The target was ribonuclease P protein subunit p14 from Gadoidei.

Target sequence: MQPAIFERVVVKNSPVYQYMKVSLVLEHVQTKLTAVELKHLITTGLKSLYGEVGAAFPFDLLTFEEDTLTAVLRVYSRGLVRLWSSLTLLGFFQQQRCAFRVLQVSPYLLSLTGNSRDLTLD

Starting nanobody binder, numbered sequentially like the target: EVQLVESGGGLVQAGESLRLSCAASGSIANAAEAGWYRQPPGKQREGVAAIDDLGYPDYAESVKGRFAISKANAKNTVYLQMNSLRPEDTAVYYCKVIKDYREYWGQGTQVTVSS

Predicted starting complex, target first:
């Protein structure tokens, strides 16, 4: 009989990625912003806080709704704090005040991108 | 724009298997997500399985070990192999693709598992 030692076969449960749902609030509510401009803004924030090394920190923009300025980002788990800090400290876009709000953070893609939003129309 | 068409649903008995297919009208090789969601009767839609552009799958806890997602980029198709089906797996199953910062959804296919 094997000993009563229970050793789980470890399937790595540490998540590789973290997903962040964020919204961008702009001083001038009629300002339009594309997904490319949003990526550049976030990259600028990383560079501002962490220098040229920060500009090379990888993150992905998965979705961006231009009407609500709401986005889902993906980043390696080890980069989450850097990304979050940079978003929190960003205060300007094209010479107007702005602010990011972090709405949700999850290691699980399924919890953010298909949740209860329900698909009313498209 | 991407159009998605699901197929492979139907009525099966508990313990049986089904394979769902989702054919995309365009390339899904660079899609940030290709996945399956389901809406059980009287419940909200919930995630089932997804695979990202690097090939990493993610599964709901309720289906781990029973369902397997795969993606055939050359055929622009996402598959969901569903084994050991249970009555609680009964739902309309929807394909979703995230591409070019947008979400695209199929019309759904009914899966019914009887005891």
């Amino acid at each position: 009989m094997q000993p009563a030692i229970f050793e789980r076969v470890v399937v790595k449960n540490s998540p590789v990625y973290q997903y962040m749902k964020v919204s961008l609030v702009l001083e001038h509510v009629q300002t339009k912003l594309t997904a490319v401009e949003l990526k550049h803004l976030i990259t600028t924030g990383l560079k501002s806080l962490y220098g040229e090394v920060g500009a090379a920190f990888p993150f992905d923009l998965l979705t961006f709704e231009e009407d609500t300025l709401t986005a889902v980002l993906r980043v390696y788990s080890r980069g989450l704090v850097r990304l979050w800090s940079s978003l929190t400290l960003l205060g300007f876009f094209q010479q107007q005040r702005c602010a990011f709000r972090v709405l949700q953070v999850s290691p699980y893609l399924l919890s953010l991108t298909g949740n209860s939003r329900d698909l009313t129309l498209d | 724009e991407v159009q998605l068409v699901e197929s492979g649903g139907g009525l099966v008995q508990a313990g049986e298997s089904l394979r769902l297919s989702c054919a995309a009208s365009g390339s899904i090789a660079n899609a940030a997500e290709a996945g399956w969601y389901r809406q059980p009767p009287g419940k909200q839609r919930e995630g089932v399985a997804a695979i990202d552009d690097l090939g990493y799958p993610d599964y709901a806890e309720s289906v781990k070990g029973r369902f397997a997602i795969s993606k055939a980029n050359a055929k622009n198709t996402v598959y969901l192999q569903m084994n050991s089906l249970r009555p609680e797996d009964t739902a309309v199953y929807y394909c979703k693709v995230i591409k070019d910062y947008r979400e695209y959804w199929g019309q759904g296919t009914q899966v019914t598992v009887s005891s």

All structures and binding effects described here were computed, not measured.

Trial 1 combined p.Ala32Gly in CDR1 with p.Asp58Asn in CDR2. Ala32 had rested against target Leu62, while Asp58 had hydrogen-bonded to the backbone of target Leu109 and touched Leu110. Predicted affinity decreased sharply, and no reliable complex emerged. Losing either the methyl group or the charge could have been responsible.

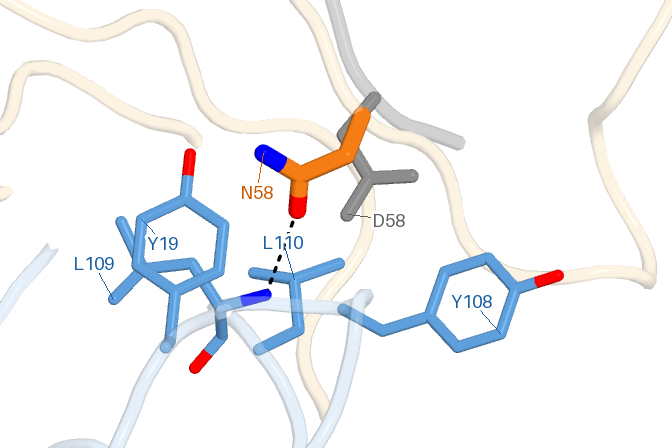
Binder edit p.Asp58Asn near target Tyr108, Leu109 and Leu110, with the old side chain gray, the new one orange and target residues blue. The close-ups each come from a single predicted structure, whose polar contacts are dashed; the text follows the consensus of the predictions, so the two can differ.

Trial 2 made p.Leu54Val in CDR2 and p.Ile98Leu in CDR3, whose original side chains lay against target Tyr17 and Thr63, respectively. The pair was predicted to be very harmful. The binder could not be placed with confidence, so the contacts offered no explanation.

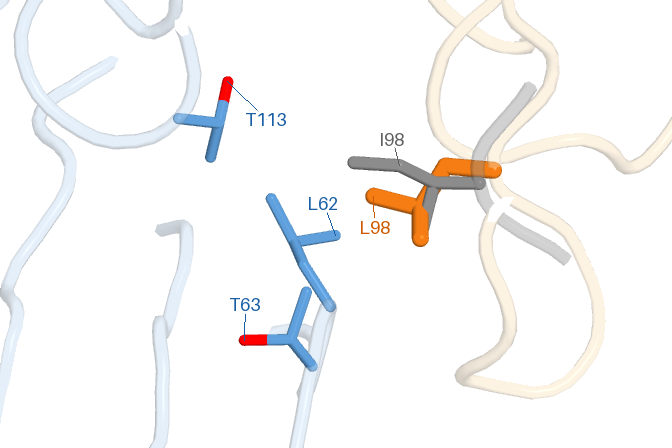
Binder edit p.Ile98Leu near target Leu62, Thr63 and Thr113.

Trial 3 introduced p.Asp53Gly in CDR2 and p.Glu103Gly in CDR3. Asp53 had formed a salt bridge with target Arg74, whereas Glu103 only grazed target Thr63 and Thr113. Predicted affinity was far lower, with the binding mode unresolved. Removing the bridge and loosening both loops were plausible causes.

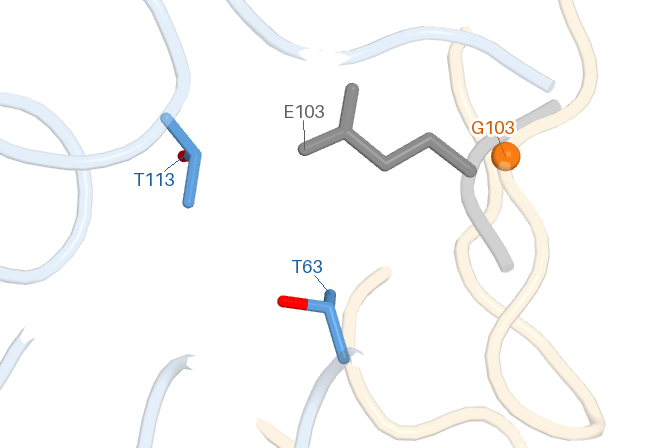
Binder edit p.Glu103Gly near target Thr63 and Thr113.

Trial 4 paired p.Leu54Arg with p.Asp58Glu, changing the binder's contacts with target Tyr17 and with Leu109 and Leu110. Predicted affinity increased greatly, and this design became the template. Arg54 packed against and hydrogen-bonded to target Tyr17 and formed a salt bridge with Asp60, despite the like charge of Arg74 nearby. Glu58 touched target Tyr108 and Leu110 and bonded to the backbones of both Leu109 and Leu110. Its longer reach probably suited the start of this helix, where exposed amides welcome a carboxylate, although either edit could have driven the gain.

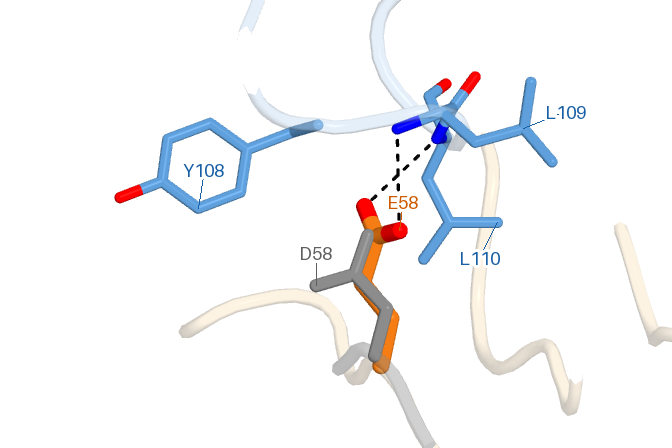
Binder edit p.Asp58Glu beside target Tyr108, Leu109 and Leu110.

Trial 5 applied p.Ala50Phe and p.Arg54Met in CDR2. Ala50 had sat against target Leu110, and Arg54 had engaged target Tyr17 and Asp60. Predicted affinity decreased steeply, and the model gave no trustworthy placement. Methionine could not form the salt bridge, and phenylalanine may have been too bulky.

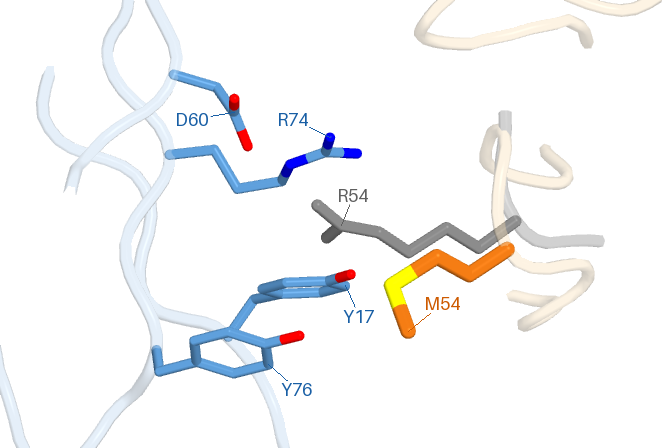
Binder edit p.Arg54Met near target Tyr17, Asp60, Arg74 and Tyr76.

In trial 6, p.Arg54Ile replaced the same arginine, while p.Glu103His changed a residue that brushed target Thr63 and Ser116. The result was much lower predicted affinity. Ile54 still lay against target Tyr17 and His103 met Thr63, but the polar bonds from position 54 were gone, as was the contact between binder Ile98 and target Leu62. The added packing apparently could not compensate.

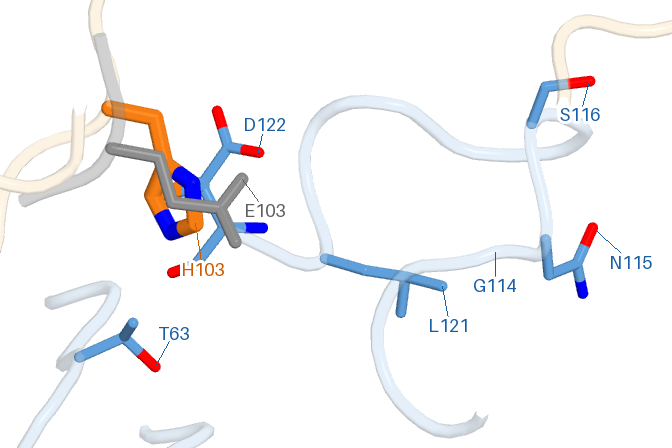
Binder edit p.Glu103His near target Thr63, Asn115 and Ser116.

Trial 7 tested p.Glu58Ser with p.Arg102Lys in CDR3. Glu58 had held the backbone of target Leu109 and Leu110, and Arg102 had only skimmed target Leu62. Predicted affinity was lower. Lys102 kept that faint contact, but Ser58 hardly reached target Leu110, making the missing backbone bonds the likelier cause.

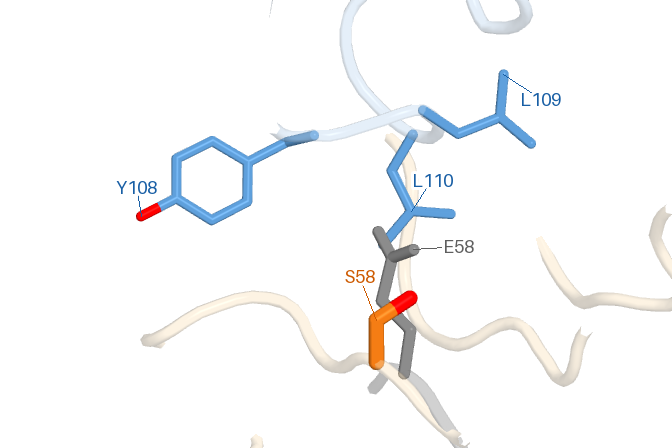
Binder edit p.Glu58Ser beside target Tyr108, Leu109 and Leu110.

Trial 8 brought together p.Tyr56Phe, at a CDR2 residue in light contact with target Tyr17, and p.Glu58Tyr, at the same backbone-binding glutamate. These edits were predicted to be severely harmful. Phe56 had no stable partner, Tyr58 merely grazed target Tyr19 and Leu110, and binder Ala50 came away from Leu110. An aromatic ring seemed a poor substitute for a carboxylate at the helix end.

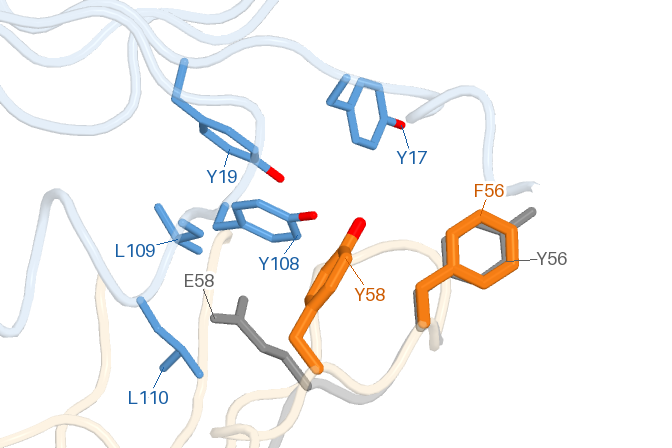
Binder edits p.Glu58Tyr and p.Tyr56Phe near target Tyr17, Tyr19, Leu109 and Leu110.

Trial 9 carried p.Ala32Thr and p.Asp53Leu. In the template, Ala32 lightly touched target Leu62 and Arg74, and Asp53 was salt-bridged to that arginine. Predicted affinity decreased. Thr32 behaved much like alanine, whereas Leu53 made no lasting contact and binder Arg54 stopped packing against target Tyr17. As with the earlier glycine, losing the acid at 53 was a likely cost.

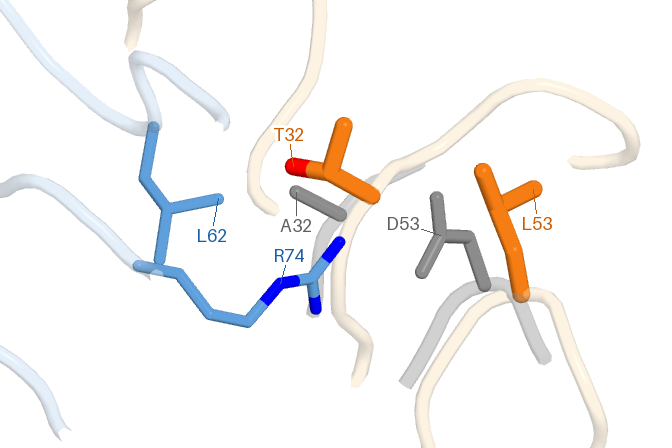
Binder edits p.Ala32Thr and p.Asp53Leu near target Leu62 and Arg74.

Trial 10 changed CDR3 with p.Tyr101Met and p.Glu103Arg. Tyr101 had nestled against target Ala35, Leu61 and Thr63, with a backbone-to-backbone hydrogen bond to Phe64; Glu103 had been peripheral. A large decrease in predicted affinity followed. Met101 kept the packing partners and added target Leu62, and Arg103 gained a salt bridge with target Glu65, but the Phe64 bond disappeared. The tyrosine ring may have helped position the loop for that bond.

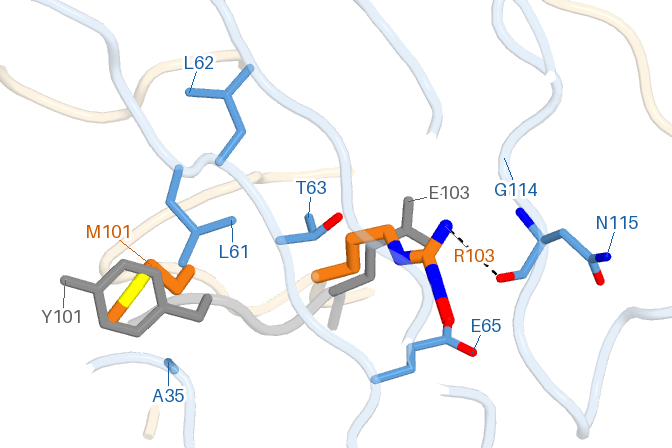
Binder edits p.Tyr101Met and p.Glu103Arg near target Ala35, Leu61, Thr63 and Glu65.

Trial 11 joined p.Asp52Trp in CDR2 to p.Tyr101Val. Asp52 had formed a second salt bridge with target Arg74, and Tyr101 had occupied the patch around target Leu61. Predicted affinity was far lower, and no dependable complex was obtained. Tryptophan may have crowded its site, or valine may have underfilled the patch.

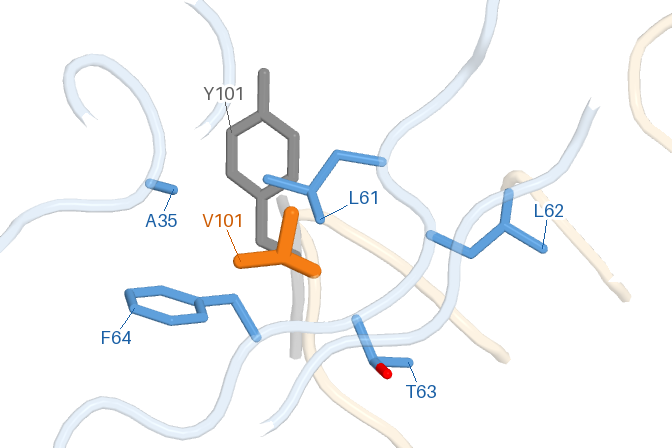
Binder edit p.Tyr101Val near target Ala35, Leu61, Thr63 and Phe64.

Trial 12 used p.Asp52Asn and p.Glu103Thr, replacing that partner of target Arg74 and the glutamate grazing target Thr63 and Ser116. Predicted affinity increased, and both edits entered the template. Asn52 only brushed target Tyr17, Tyr19 and Arg74, and Thr103 brushed Thr63. Binder Glu58 gained packing against target Leu109, while binder Arg54 lost it against Tyr17. These contacts did not clearly explain the gain, but the salt bridge from position 52 appeared dispensable.

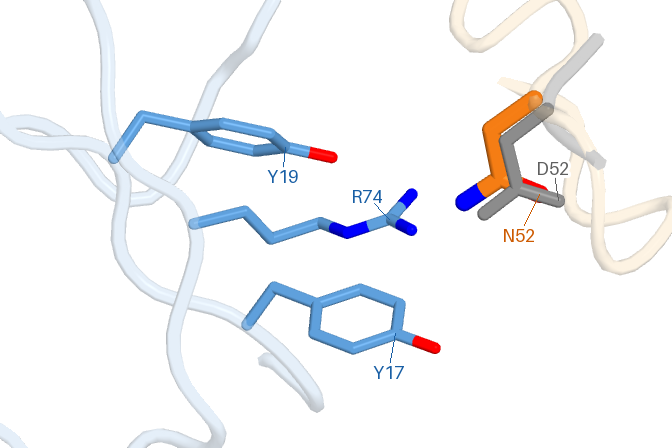
Binder edit p.Asp52Asn near target Tyr17, Tyr19 and Arg74.

Trial 13 enlarged two side chains through p.Ala50Ile and p.Tyr101Trp, which had faced target Leu110 and the Leu61 patch, respectively. The combination was predicted to be harmful. Ile50 added target Leu109. Trp101 kept the Phe64 bond, reached target Val36 and bonded to the Leu61 backbone, but left Thr63. Despite the new contacts, the extra bulk may have fitted less well at either site.

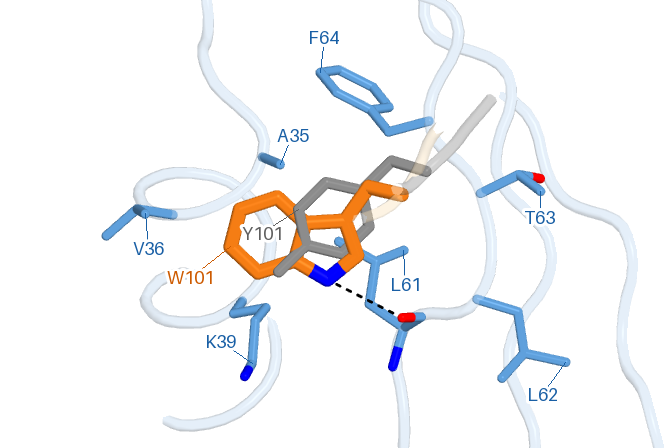
Binder edit p.Tyr101Trp near target Ala35, Val36, Leu61, Thr63 and Phe64.

Trial 14 tried p.Asn52Thr and p.Tyr56Arg. Asn52 had only light contacts around target Arg74, while Tyr56 by then rested on target Val16 and Tyr17. Predicted affinity was essentially unchanged, and the template was kept. Thr52 remained marginal and Arg56 found no steady partner. Binder Arg54 traded its hydrogen bond to target Tyr17 for packing against Tyr17 and Arg74 and a bridge to Asp60, perhaps offsetting the lost ring.

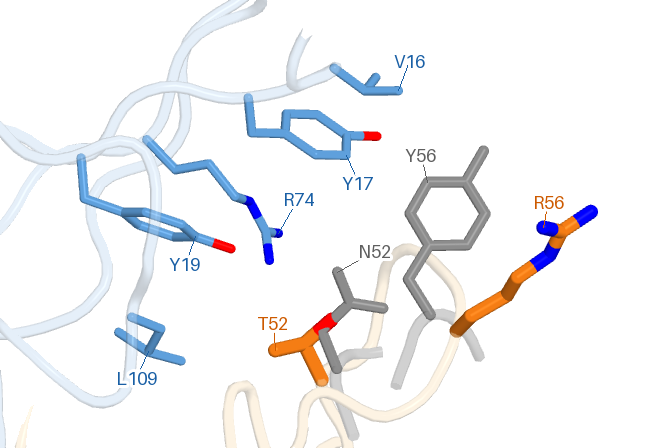
Binder edits p.Asn52Thr and p.Tyr56Arg near target Val16, Tyr17, Tyr19 and Arg74.

Trial 15 combined p.Glu33Asp in CDR1 with p.Pro57Ile in CDR2. Glu33 had lain against target Leu109, and Pro57 had no consistent target contact. Predicted affinity was higher, so the template took up both edits. Asp33 still met target Leu109, and Ile57 remained unengaged. Elsewhere, binder Tyr37 moved from target Thr113 to Asn115, binder Arg45 reached target Ser116, and binder Arg54 bridged to target Asp60 while releasing its Tyr17 hydrogen bond. The benefit may have come indirectly, through a resettling of the binder.

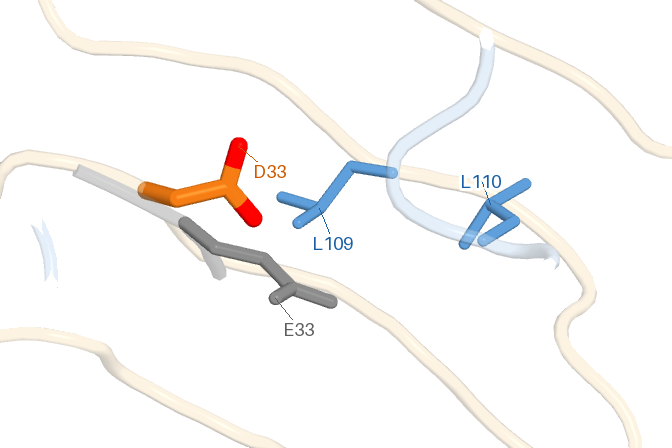
Binder edit p.Glu33Asp beside target Leu109 and Leu110.

Trial 16 consisted of p.Arg54Tyr and p.Tyr101Gln. Arg54 had bonded to target Asp60 and Tyr76, and Tyr101 had extended its patch to target Lys39. Predicted affinity decreased. Tyr54 lay against target Tyr17 and Arg74 without those polar bonds. Gln101 kept the Phe64 bond and added one to the target Leu61 backbone, but lost Lys39. Binder contacts with target Asn115 and Arg117 also fell away. Losing the charge, the ring at 101 or both probably mattered.

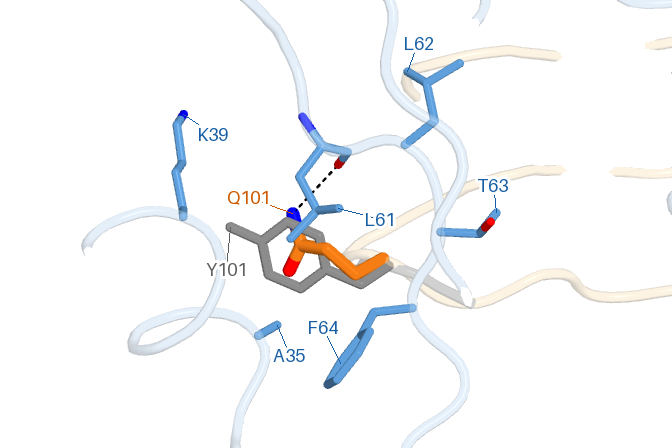
Binder edit p.Tyr101Gln near target Ala35, Lys39, Leu61 and Phe64.

Trial 17 made p.Asn52Leu and p.Tyr56Ile. Asn52 had skimmed target Tyr17, Tyr19 and Arg74, and Tyr56 had covered target Val16 and Tyr17. Predicted affinity was much lower. Leu52 packed against target Leu109, while Ile56 retained only Tyr17. Since Tyr56 had been replaced without net cost in trial 14, a larger hydrophobic residue at 52 was the likelier problem, though it was not tested alone.

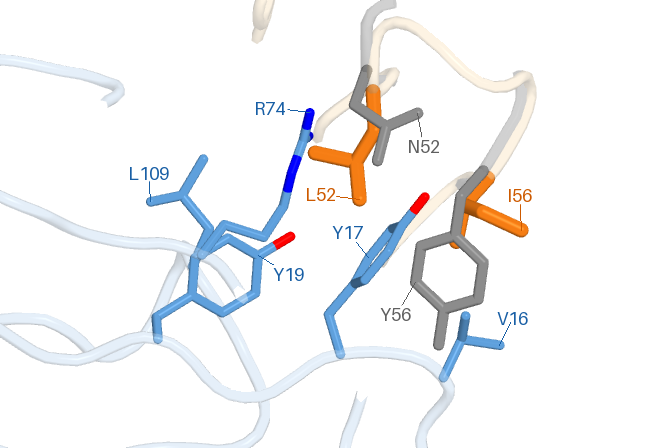
Binder edits p.Asn52Leu and p.Tyr56Ile near target Val16, Tyr17, Arg74 and Leu109.

The best design was the template from trial 15, carrying p.Glu33Asp, p.Asp52Asn, p.Leu54Arg, p.Pro57Ile, p.Asp58Glu and p.Glu103Thr. Its interface was modelled with confidence, and its predicted affinity was far higher than at the start.

Final sequence: EVQLVESGGGLVQAGESLRLSCAASGSIANAADAGWYRQPPGKQREGVAAINDRGYIEYAESVKGRFAISKANAKNTVYLQMNSLRPEDTAVYYCKVIKDYRTYWGQGTQVTVSS

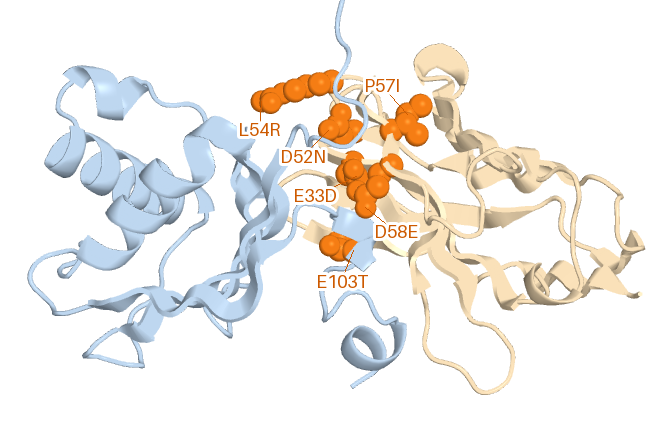
The whole final complex, with the target pale blue, the binder pale orange and side chains that differ from the start as orange spheres.

Because edits came in pairs, individual preferences remained inferences. The predictions favored Glu58 on the binder to accept hydrogen bonds from the backbone of target Leu109 and Leu110, with a small Ala50 and with Asp33 and Tyr37 packed around those leucines. On the target's strands, they favored complementary charges: binder Asp53 for Arg74, and binder Arg54 for Asp60 and Tyr76. In CDR3, they favored Tyr101 against target Ala35, Lys39, Leu61 and Thr63, its backbone bonded to Phe64, with binder Ile98 against target Leu62 and Thr63. Framework residues Tyr37, Arg45, Tyr94 and Trp105 supported the target's Asn115 to Arg117 stretch, although none was varied. Small polar side chains suited binder positions 52 and 103. The predictions argued against bulky hydrophobic residues at 50 or 52, removing the charge at 53, 54 or 58, and replacing Tyr101, even when the substitute made new contacts.